# Side-chain swaps in a nanobody against a CARD domain-containing protein

The target was a CARD domain-containing protein from Percomorphaceae.

Target sequence: MLFSVRSQFVDAVSDPVLNKMLDQLLQQDIINDEEKDSVATKTKADKARTLIDMVRKKGARASSDVIKLIRKLDVHLSEKLHLS

Starting nanobody, numbered sequentially along the chain: DVQLVESGGGLVNPGGSLRLSCAASGRNFSTHDLGWFRQAPGKEREFVVAINSDGRTKDAVSLEGRFTISRDNAKNTVYLQINSLRPEDTAVYYCASEMFPLGDISSSEEEYDYWGQGTLVTVSS

A model of the two together, with the target as the first chain:
């Protein structure tokens, strides 16, 4: 799922939404502090690429959680990516 | 994933009290919003009460404060205390959790991500 929308996510996501995603993923222990810090220092596009790839590498469970998070944070982004 | 298992249901007399438990397994129970819903025979599932990670609660106004939720994060357990039981409280009671509670406590079942199998409470008539 996330791989198929990777380029659209990178193009369409806003920096405020990325920062909120990082905060929520840390709060739920999907990522750790080192992972959040390594992503947070990047430019928006690199931040988005790194975030989506990191979540994909953590497996299907983490990817499903991020899809839920996108739906809650930014309904317009979720609709654009056709996330169900 | 989070798994939720309700227990404590059974047959009770009107005017009595009952305490339901919901044991959670999985990550980060302490950061989720937790809620109780119920479904009476032939009716839609309805909101009863919920609690956020800070211990703040929201309850269904129609239930007149007879339902009290609490959580014990050390035991990964949420409780429902039901007082002054009435025959209309007969229902299957469900525990639910919301993984990303980004706003006020929700009374909408669509906002809850994980659900238990339910436990039956029967109040004798």
């Amino acid at each position: 799922m996330l791989f198929s929308v990777r380029s659209q996510f990178v193009d369409a996501v806003s920096d405020p939404v990325l920062n909120k995603m990082l905060d929520q993923l840390l709060q739920q222990d999907i990522i750790n502090d080192e992972e959040k810090d390594s992503v947070a220092t990047k430019t928006k596009a690199d931040k988005a690429r790194t975030l989506i790839d990191m979540v994909r590498k953590k497996g299907a469970r983490a990817s499903s959680d991020v899809i839920k998070l996108i739906r809650k944070l930014d309904v317009h982004l979720s609709e654009k990516l056709h996330l169900s | 994933d989070v798994q939720l298992v309700e227990s404590g249901g059974g047959l009770v007399n009107p005017g009595g009290s009952l305490r339901l438990s919901c044991a959670a397994s999985g990550r980060n129970f302490s950061t989720h919003d937790l809620g109780w819903f119920r479904q009476a025979p032939g009716k839609e599932r309805e909101f009863v009460v919920a609690i956020n990670s800070d211990g703040r609660t929201k309850d269904a106004v129609s239930l007149e404060g007879r339902f009290t939720i609490s959580r014990d994060n050390a035991k990964n357990t949420v409780y429902l205390q039901i007082n002054s039981l009435r025959p209309e409280d007969t229902a299957v009671y469900y525990c639910a959790s919301e993984m990303f509670p980004l706003g006020d406590i929700s009374s909408s079942e669509e906002e809850y991500d994980y659900w238990g199998q339910g436990t039956l409470v029967t109040v004798s008539s």

All structures and changes in binding were predicted computationally, and none was confirmed by measurement.

## Trial 1: T31I, H32Y, F100Y and E111F

When T31I and H32Y in CDR1 and F100Y and E111F in CDR3 were introduced into the starting design, predicted binding declined, and the set was dropped. Originally, the binder's T31 and H32 both hydrogen-bonded to target Q28, F100 lay against target Q24, Q28, D65 and L69, and E111 only grazed target K72. The variant could not be placed reliably, so no individual swap could be blamed.

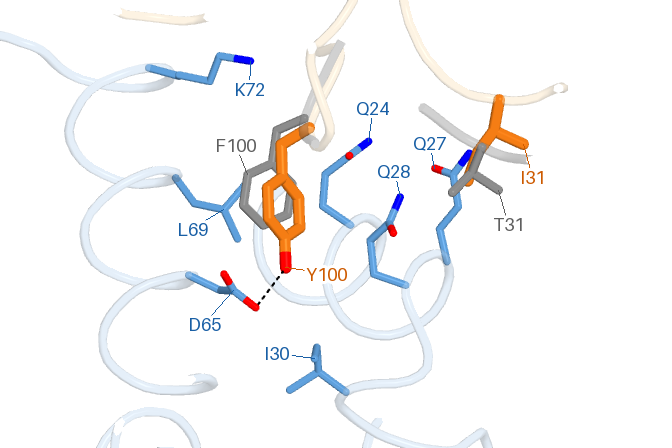
F100Y and T31I near target Q24, Q27, Q28, D65 and L69, with old side chains in gray, new ones in orange and target residues in blue. In every panel, a dashed line is a polar contact in that particular model; a bond that most other predictions lack is treated as absent in the text.

## Trial 2: M99H

Following M99H in CDR3, the complex showed essentially unchanged predicted binding, and the starting design remained the running best. Histidine preserved methionine's packing and backbone hydrogen bond with target Q28, but not its contact with target D65. Elsewhere, the binder's R27 and E98 gained salt bridges to target D29 and K68, respectively, while its framework residue D1 lost one to target R61. These changes may have cancelled out.

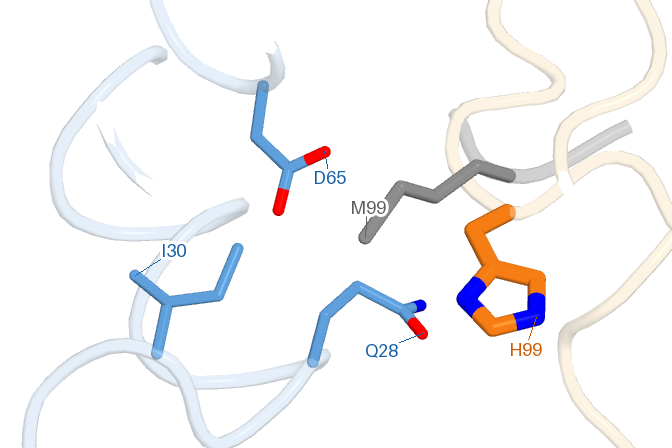
M99H beside target Q28, I30 and D65.

## Trial 3: T31L

The computed effect of T31L in CDR1 was that binding became neither stronger nor weaker, so threonine stayed. Leucine still rested against target Q27 but, having no hydroxyl, gave up the hydrogen bond to target Q28. That bond appeared dispensable, at least with leucine in this background.

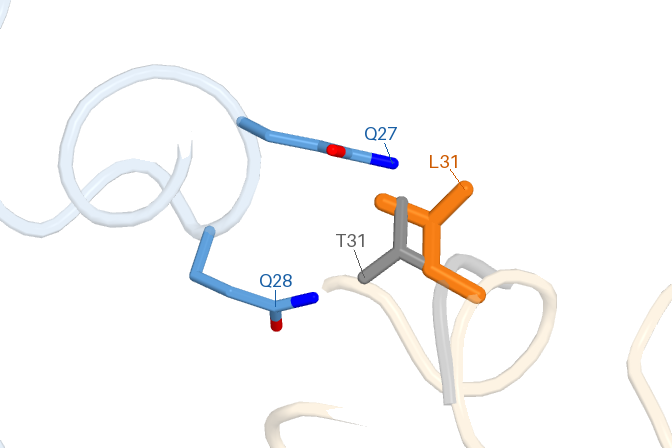
T31L with target Q27 and Q28.

## Trial 4: M99I

With M99I introduced into CDR3, predicted binding improved, and the variant became the running best. Isoleucine kept the backbone hydrogen bond to target Q28 and the packing against D65, although it no longer packed against Q28. The binder's neighbouring F100 now reached target I30, while its N28 lost a hydrogen bond to the target backbone. A shorter, β-branched side chain may have steadied the loop and helped seat the aromatic ring.

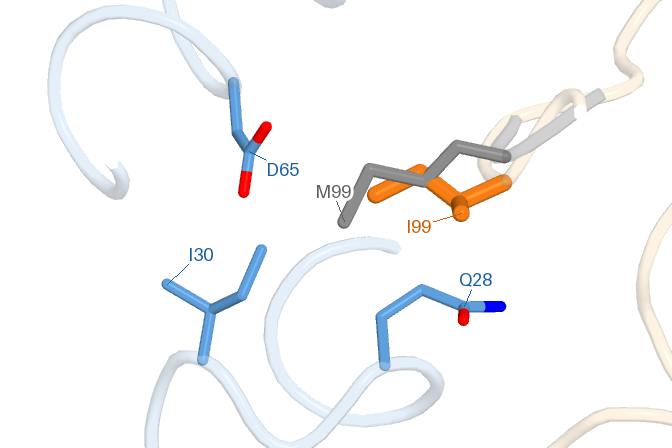
M99I next to target Q28, I30 and D65.

## Trial 5: H32R

Following H32R in CDR1, the modelled complex showed impaired binding, and histidine was retained. Both residues hydrogen-bonded to target Q28. Elsewhere, the binder's E111 lost a backbone hydrogen bond to target K72, while its N28 and F100 gained contacts. This exchange did not clearly explain the decline, though a long, flexible arginine may pay more to hold the same bond than a compact ring does.

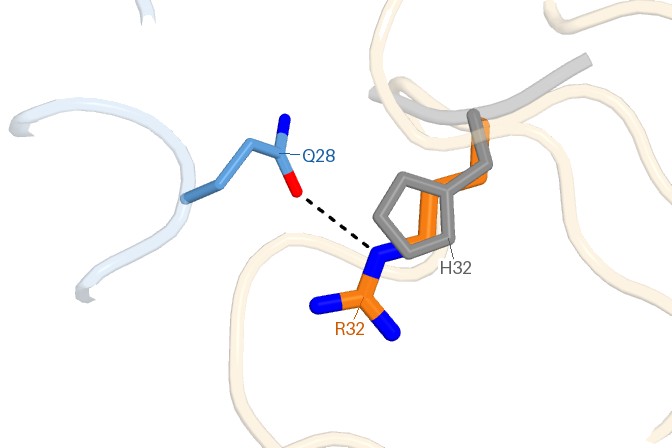
H32R and target Q28.

## Trial 6: L102Q

The predicted effect of L102Q in CDR3 was stronger binding, and the swap was carried forward. Leucine had lain against target Q24, K72 and L73. Glutamine gave up L73 but stayed against K72 and formed a hydrogen bond with Q24, while the binder's F100 gained contact with target L25. An amide probably suited this partly polar site because it could pair with the target's own amide while its methylene groups still packed along the lysine.

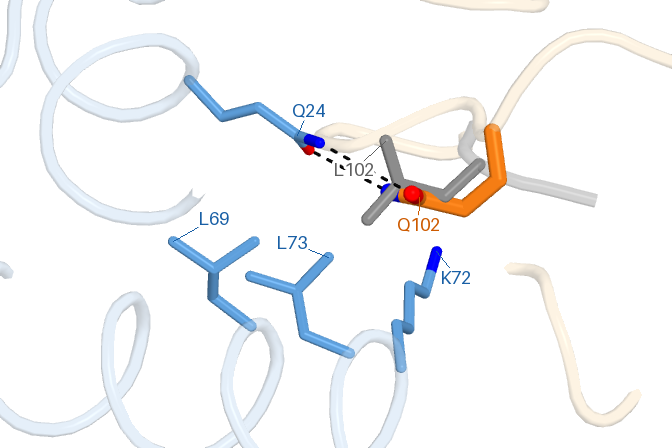
L102Q among target Q24, L69, K72 and L73.

## Trial 7: E98P

When E98P was introduced into CDR3 of the running best, predicted binding fell sharply, and the swap was rejected. Glutamate had formed a salt bridge with target K72, whereas the proline variant yielded no dependable binding geometry. Proline both removes the charge and restricts the backbone, and either could have been responsible.

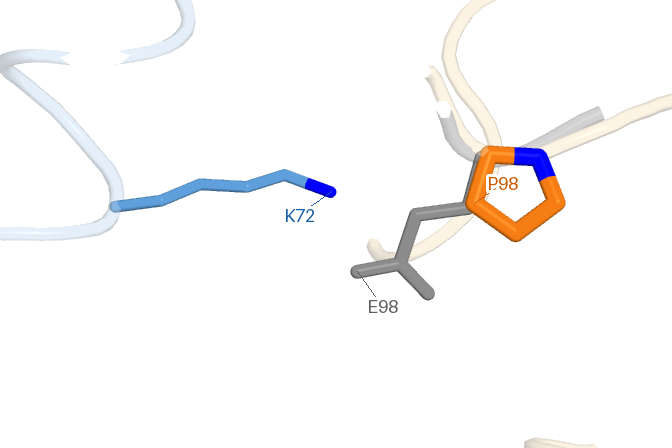
E98P near target K72.

## Trial 8: R27Y, T31S, Q102S and Y114G

Following R27Y and T31S in CDR1 with Q102S and Y114G in CDR3, predicted binding was severely impaired, and none was kept. The binder's R27 had formed a salt bridge with target D65. Its T31 had hydrogen-bonded to target Q28, its Q102 to Q24, and its Y114 to D65 and K68. Disturbing so many polar contacts at once may have been too much, but the new arrangement was too uncertain to interpret.

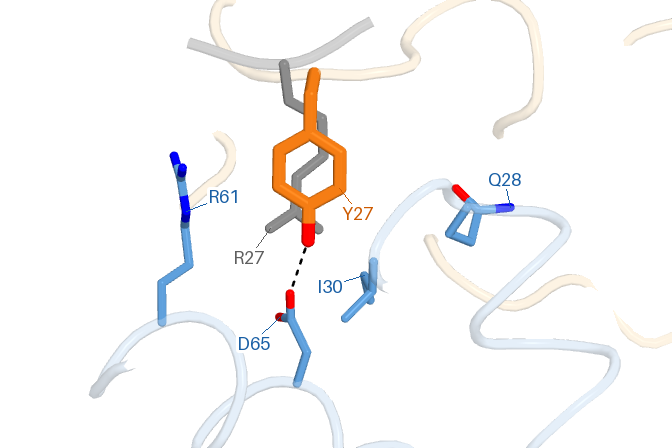
R27Y near target Q28, I30, R61 and D65.

## Trial 9: D113G

The expected effect of D113G in CDR3 was much weaker binding, so aspartate stayed. It had packed against target K68 and formed a salt bridge with K72, both on the same face of a helix. Glycine can do neither and also loosens the backbone. No reliable complex emerged, which suggested that D113 was an anchor.

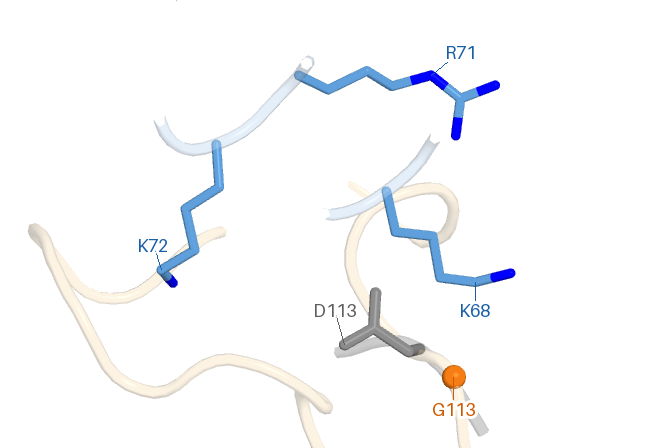
D113G by target K68, R71 and K72.

## Trial 10: N28A, S53G, E98D and E111Q

When N28A in CDR1, S53G in CDR2, and E98D and E111Q in CDR3 entered the running best, predicted binding improved, and all were carried forward. The binder's A28 packed against target Q28, where asparagine had no longer made a steady contact. Its D98 and Q111 preserved, respectively, the salt bridge and backbone hydrogen bond to target K72, and position 53 still had no stable partner.

The binder's R27 also traded its salt bridge with target D65 for packing against D29 and a hydrogen bond to that residue's backbone, while D1 settled against target R61. A closer fit of CDR1 was a plausible cause, but no swap could be credited alone.

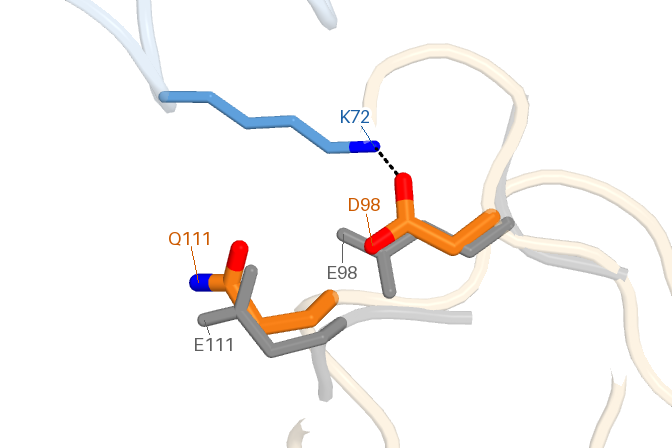
E98D and E111Q beside target K72.

## Trial 11: T31V

Following T31V in CDR1, the complex showed weaker predicted binding, and threonine was kept. Valine, which has a methyl in place of threonine's hydroxyl, maintained the packing against target Q27 but lost the hydrogen bond to Q28. Leucine had lost the same bond at no evident cost, so this was not a full explanation. Side-chain shape or the intervening swaps may have mattered.

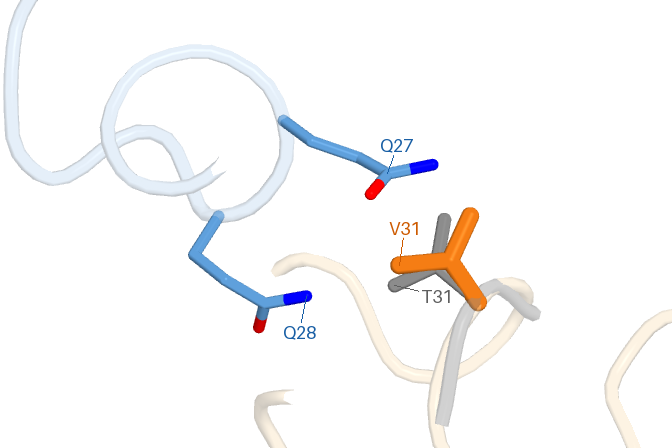
T31V with target Q27 and Q28.

## Trial 12: I99R

The modelled effect of I99R in CDR3 was that binding became far weaker, and isoleucine remained. Arginine preserved the backbone hydrogen bond to target Q28, packed against that residue and formed a salt bridge with D65, but it also brought a positive charge close to target R61. The nanobody shifted, gaining contacts at target K68 and K72 while its D1 and R27 lost their hold on target R61 and D29. Repulsion and bulk probably outweighed the new ion pair.

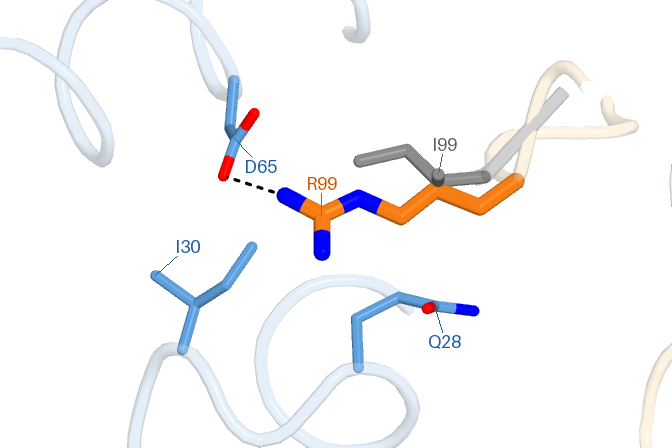
I99R near target Q28, I30 and D65.

## Trial 13: R27N, H32Q, D113Y and Y114Q

With R27N and H32Q introduced into CDR1 and D113Y and Y114Q into CDR3, predicted binding declined steeply, and the set was discarded. The binder's Y113 packed against target R61, D65 and K68 and hydrogen-bonded to R61 and D65, but the salt bridge to K72 was gone. Its N27 only brushed target D29, and Q114 lost tyrosine's hydrogen bond to D65, although Q32 still bonded to target Q28. The new contacts apparently could not offset the combined losses.

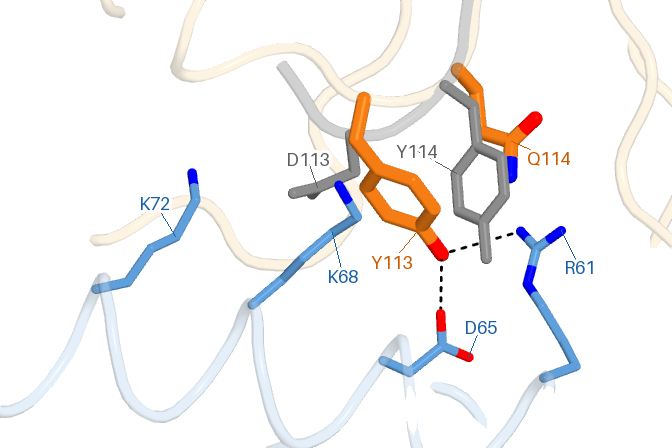
D113Y and Y114Q with target R61, D65, K68 and K72.

## Trial 14: A28N, L34M, I99M and Q102L

Following A28N and L34M in CDR1 with I99M and Q102L in CDR3, computed binding was greatly impaired, and the running best stood. Apart from L34M, which involved no steady target contact, these swaps restored starting residues. The binder's M99 and L102 packed more widely, but the hydrogen bond from position 102 to target Q24 disappeared, as did the packing of position 28 against target Q28. The binder's R27 also returned from target D29 to D65, and F100 left L25. The result agreed with the earlier gains without separating their contributions.

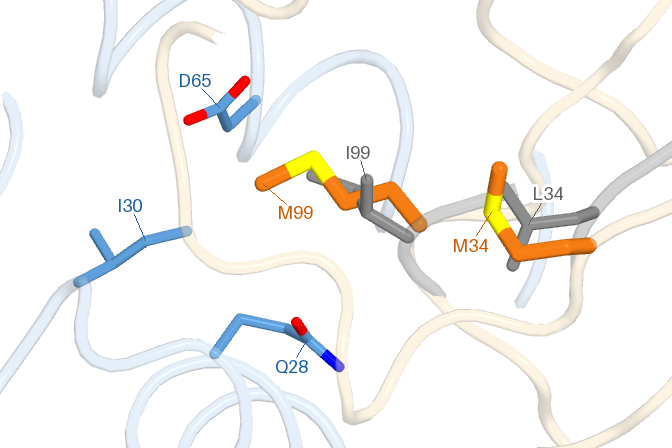
I99M and L34M, shown with target Q28, I30 and D65.

## Trial 15: D98A, P101A, E110Q and Y114F

The predicted effect of D98A, P101A, E110Q and Y114F, all in CDR3, was much weaker binding, and none was adopted. The binder's A98 could not form the salt bridge to target K72, and F114 lacked the hydroxyl that had bonded to target D65. Position 101 touched the target only marginally before and after, and position 110 had no steady contact. The lost polar interactions were plausible causes, although removing proline might also have loosened the loop.

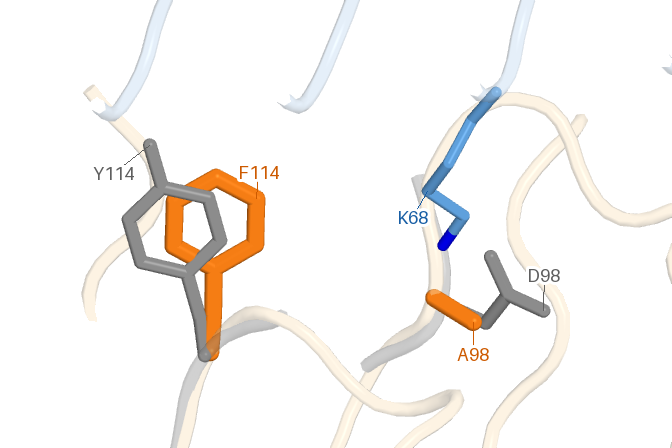
Y114F and D98A near target K68, with the old binder laid onto the new pose.

## Trial 16: A28I

When A28I was introduced into CDR1, predicted binding declined, so alanine was retained. Alanine had sat against target Q28, whereas isoleucine lay against the adjacent D29. The larger side chain may not have fitted at the end of the target helix, leaving a hydrophobic group beside an acidic loop residue.

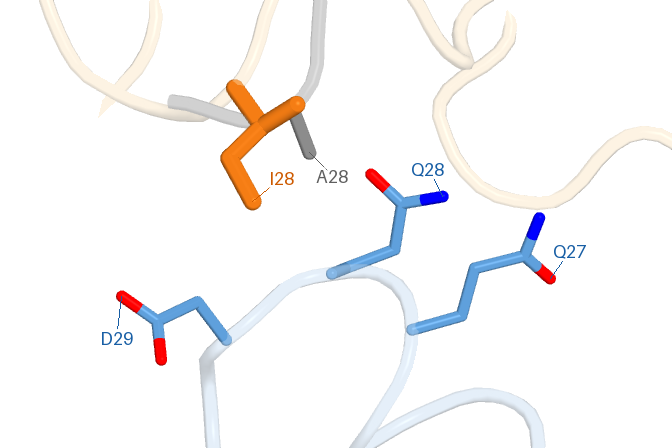
A28I alongside target Q27, Q28 and D29.

## Trial 17: A28G, H32K, Q102L and E110S

Following A28G and H32K in CDR1 with Q102L and E110S in CDR3, the modelled complex bound far more weakly, and the set was dropped. The binder's G28 scarcely reached target Q28, K32 kept the hydrogen bond to it, and position 110 still had no stable partner. Leucine at 102 again exchanged the hydrogen bond to target Q24 for packing on Q24 and L73, and the binder's F100 again lost target L25. This recurrence suggested that position 102 influenced how the ring sat, though the other swaps may have shared in the decline.

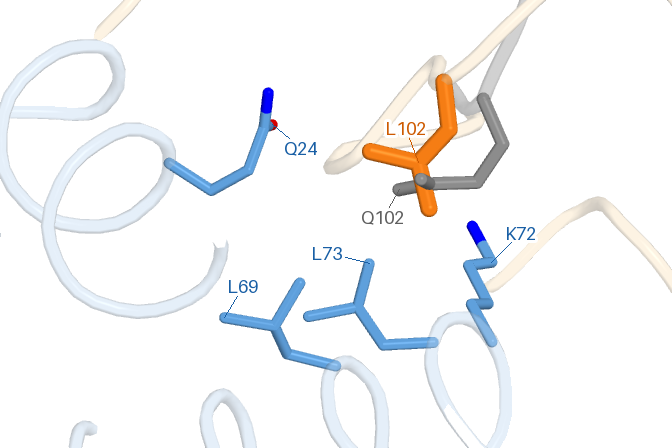
Q102L among target Q24, L69, K72 and L73.

## Trial 18: T31S

The expected effect of T31S in CDR1 was little change in binding, and the running best kept threonine. Serine reproduced both the packing against target Q27 and the hydrogen bond to Q28. Threonine's methyl group therefore seemed to contribute little.

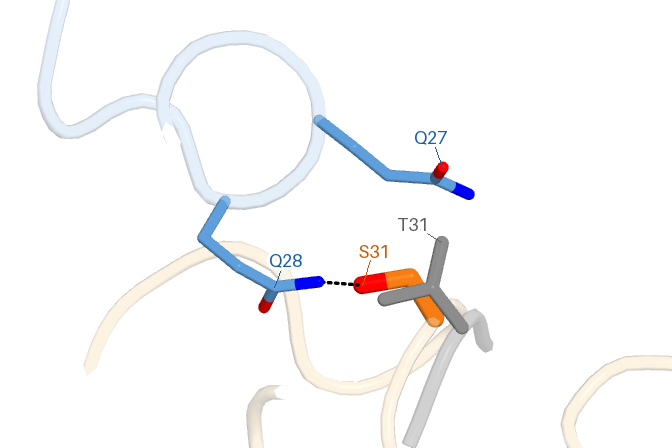
T31S with target Q27 and Q28.

## Trial 19: D113E

When D113E was introduced into CDR3, predicted binding dropped sharply, and aspartate stayed. Glutamate retained the salt bridge to target K72 and the packing against K68, and even added a backbone hydrogen bond to K68. However, the binder's R27 lost its contacts with target D29, and I99 came away from target D65. The extra methylene may have satisfied the lysines at the expense of the fit elsewhere.

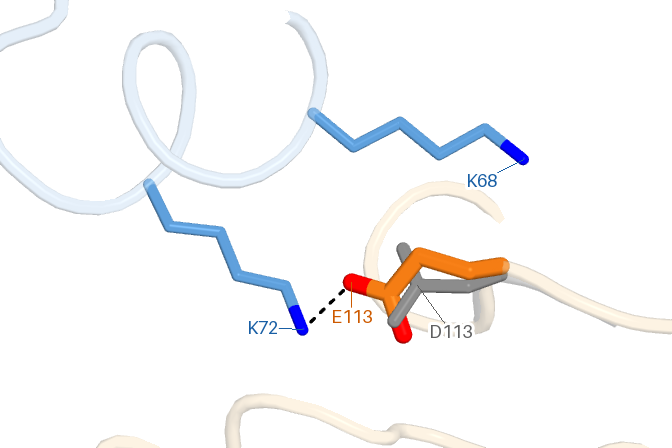
D113E beside target K68 and K72.

## The final design

The best design overall came from trial 10 and carried N28A, S53G, E98D, M99I, L102Q and E111Q. It was predicted to bind far better than the starting nanobody, and its interface was modelled with moderate confidence.

Final sequence: DVQLVESGGGLVNPGGSLRLSCAASGRAFSTHDLGWFRQAPGKEREFVVAINGDGRTKDAVSLEGRFTISRDNAKNTVYLQINSLRPEDTAVYYCASDIFPQGDISSSEEQYDYWGQGTLVTVSS

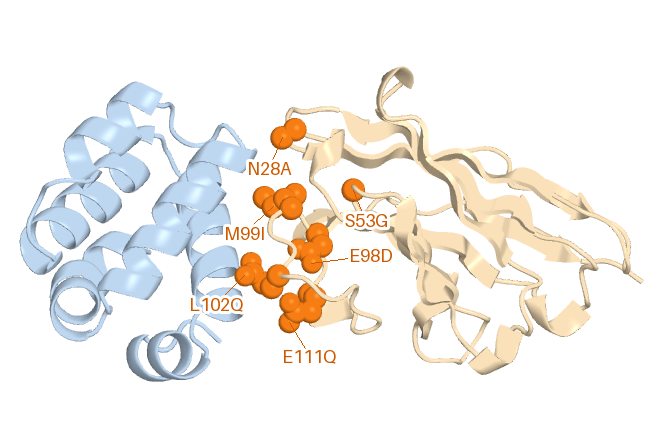
The final complex, with the target in pale blue, the binder in pale orange and side chains that differ from the start as orange spheres.

## What the target wants from a binder

The predictions favored an aromatic centre ringed by well-fitted polar groups. The binder's F100 supplied that centre, lying against target Q24, L25, Q28, I30, D65, L69 and K72, although it was never swapped alone. Beside it, compact isoleucine was preferred at 99, and glutamine at 102 for pairing with target Q24. Target K72 was best served by acidic residues at binder positions 98 and 113. Either acid was workable at 98, but 113 favored aspartate specifically. The hydroxyl of the binder's Y114 engaged target D65, though its value was not isolated.

In CDR1, the predictions favored gathering around target Q28 with alanine at 28, threonine or serine at 31 and histidine at 32, while the binder's R27 held target D29. They argued against arginine at 32 or 99, isoleucine at 28, valine at 31, proline at 98, and glycine or glutamate at 113. A new salt bridge or hydrogen bond was not enough to improve predicted binding when it came at the cost of the surrounding fit.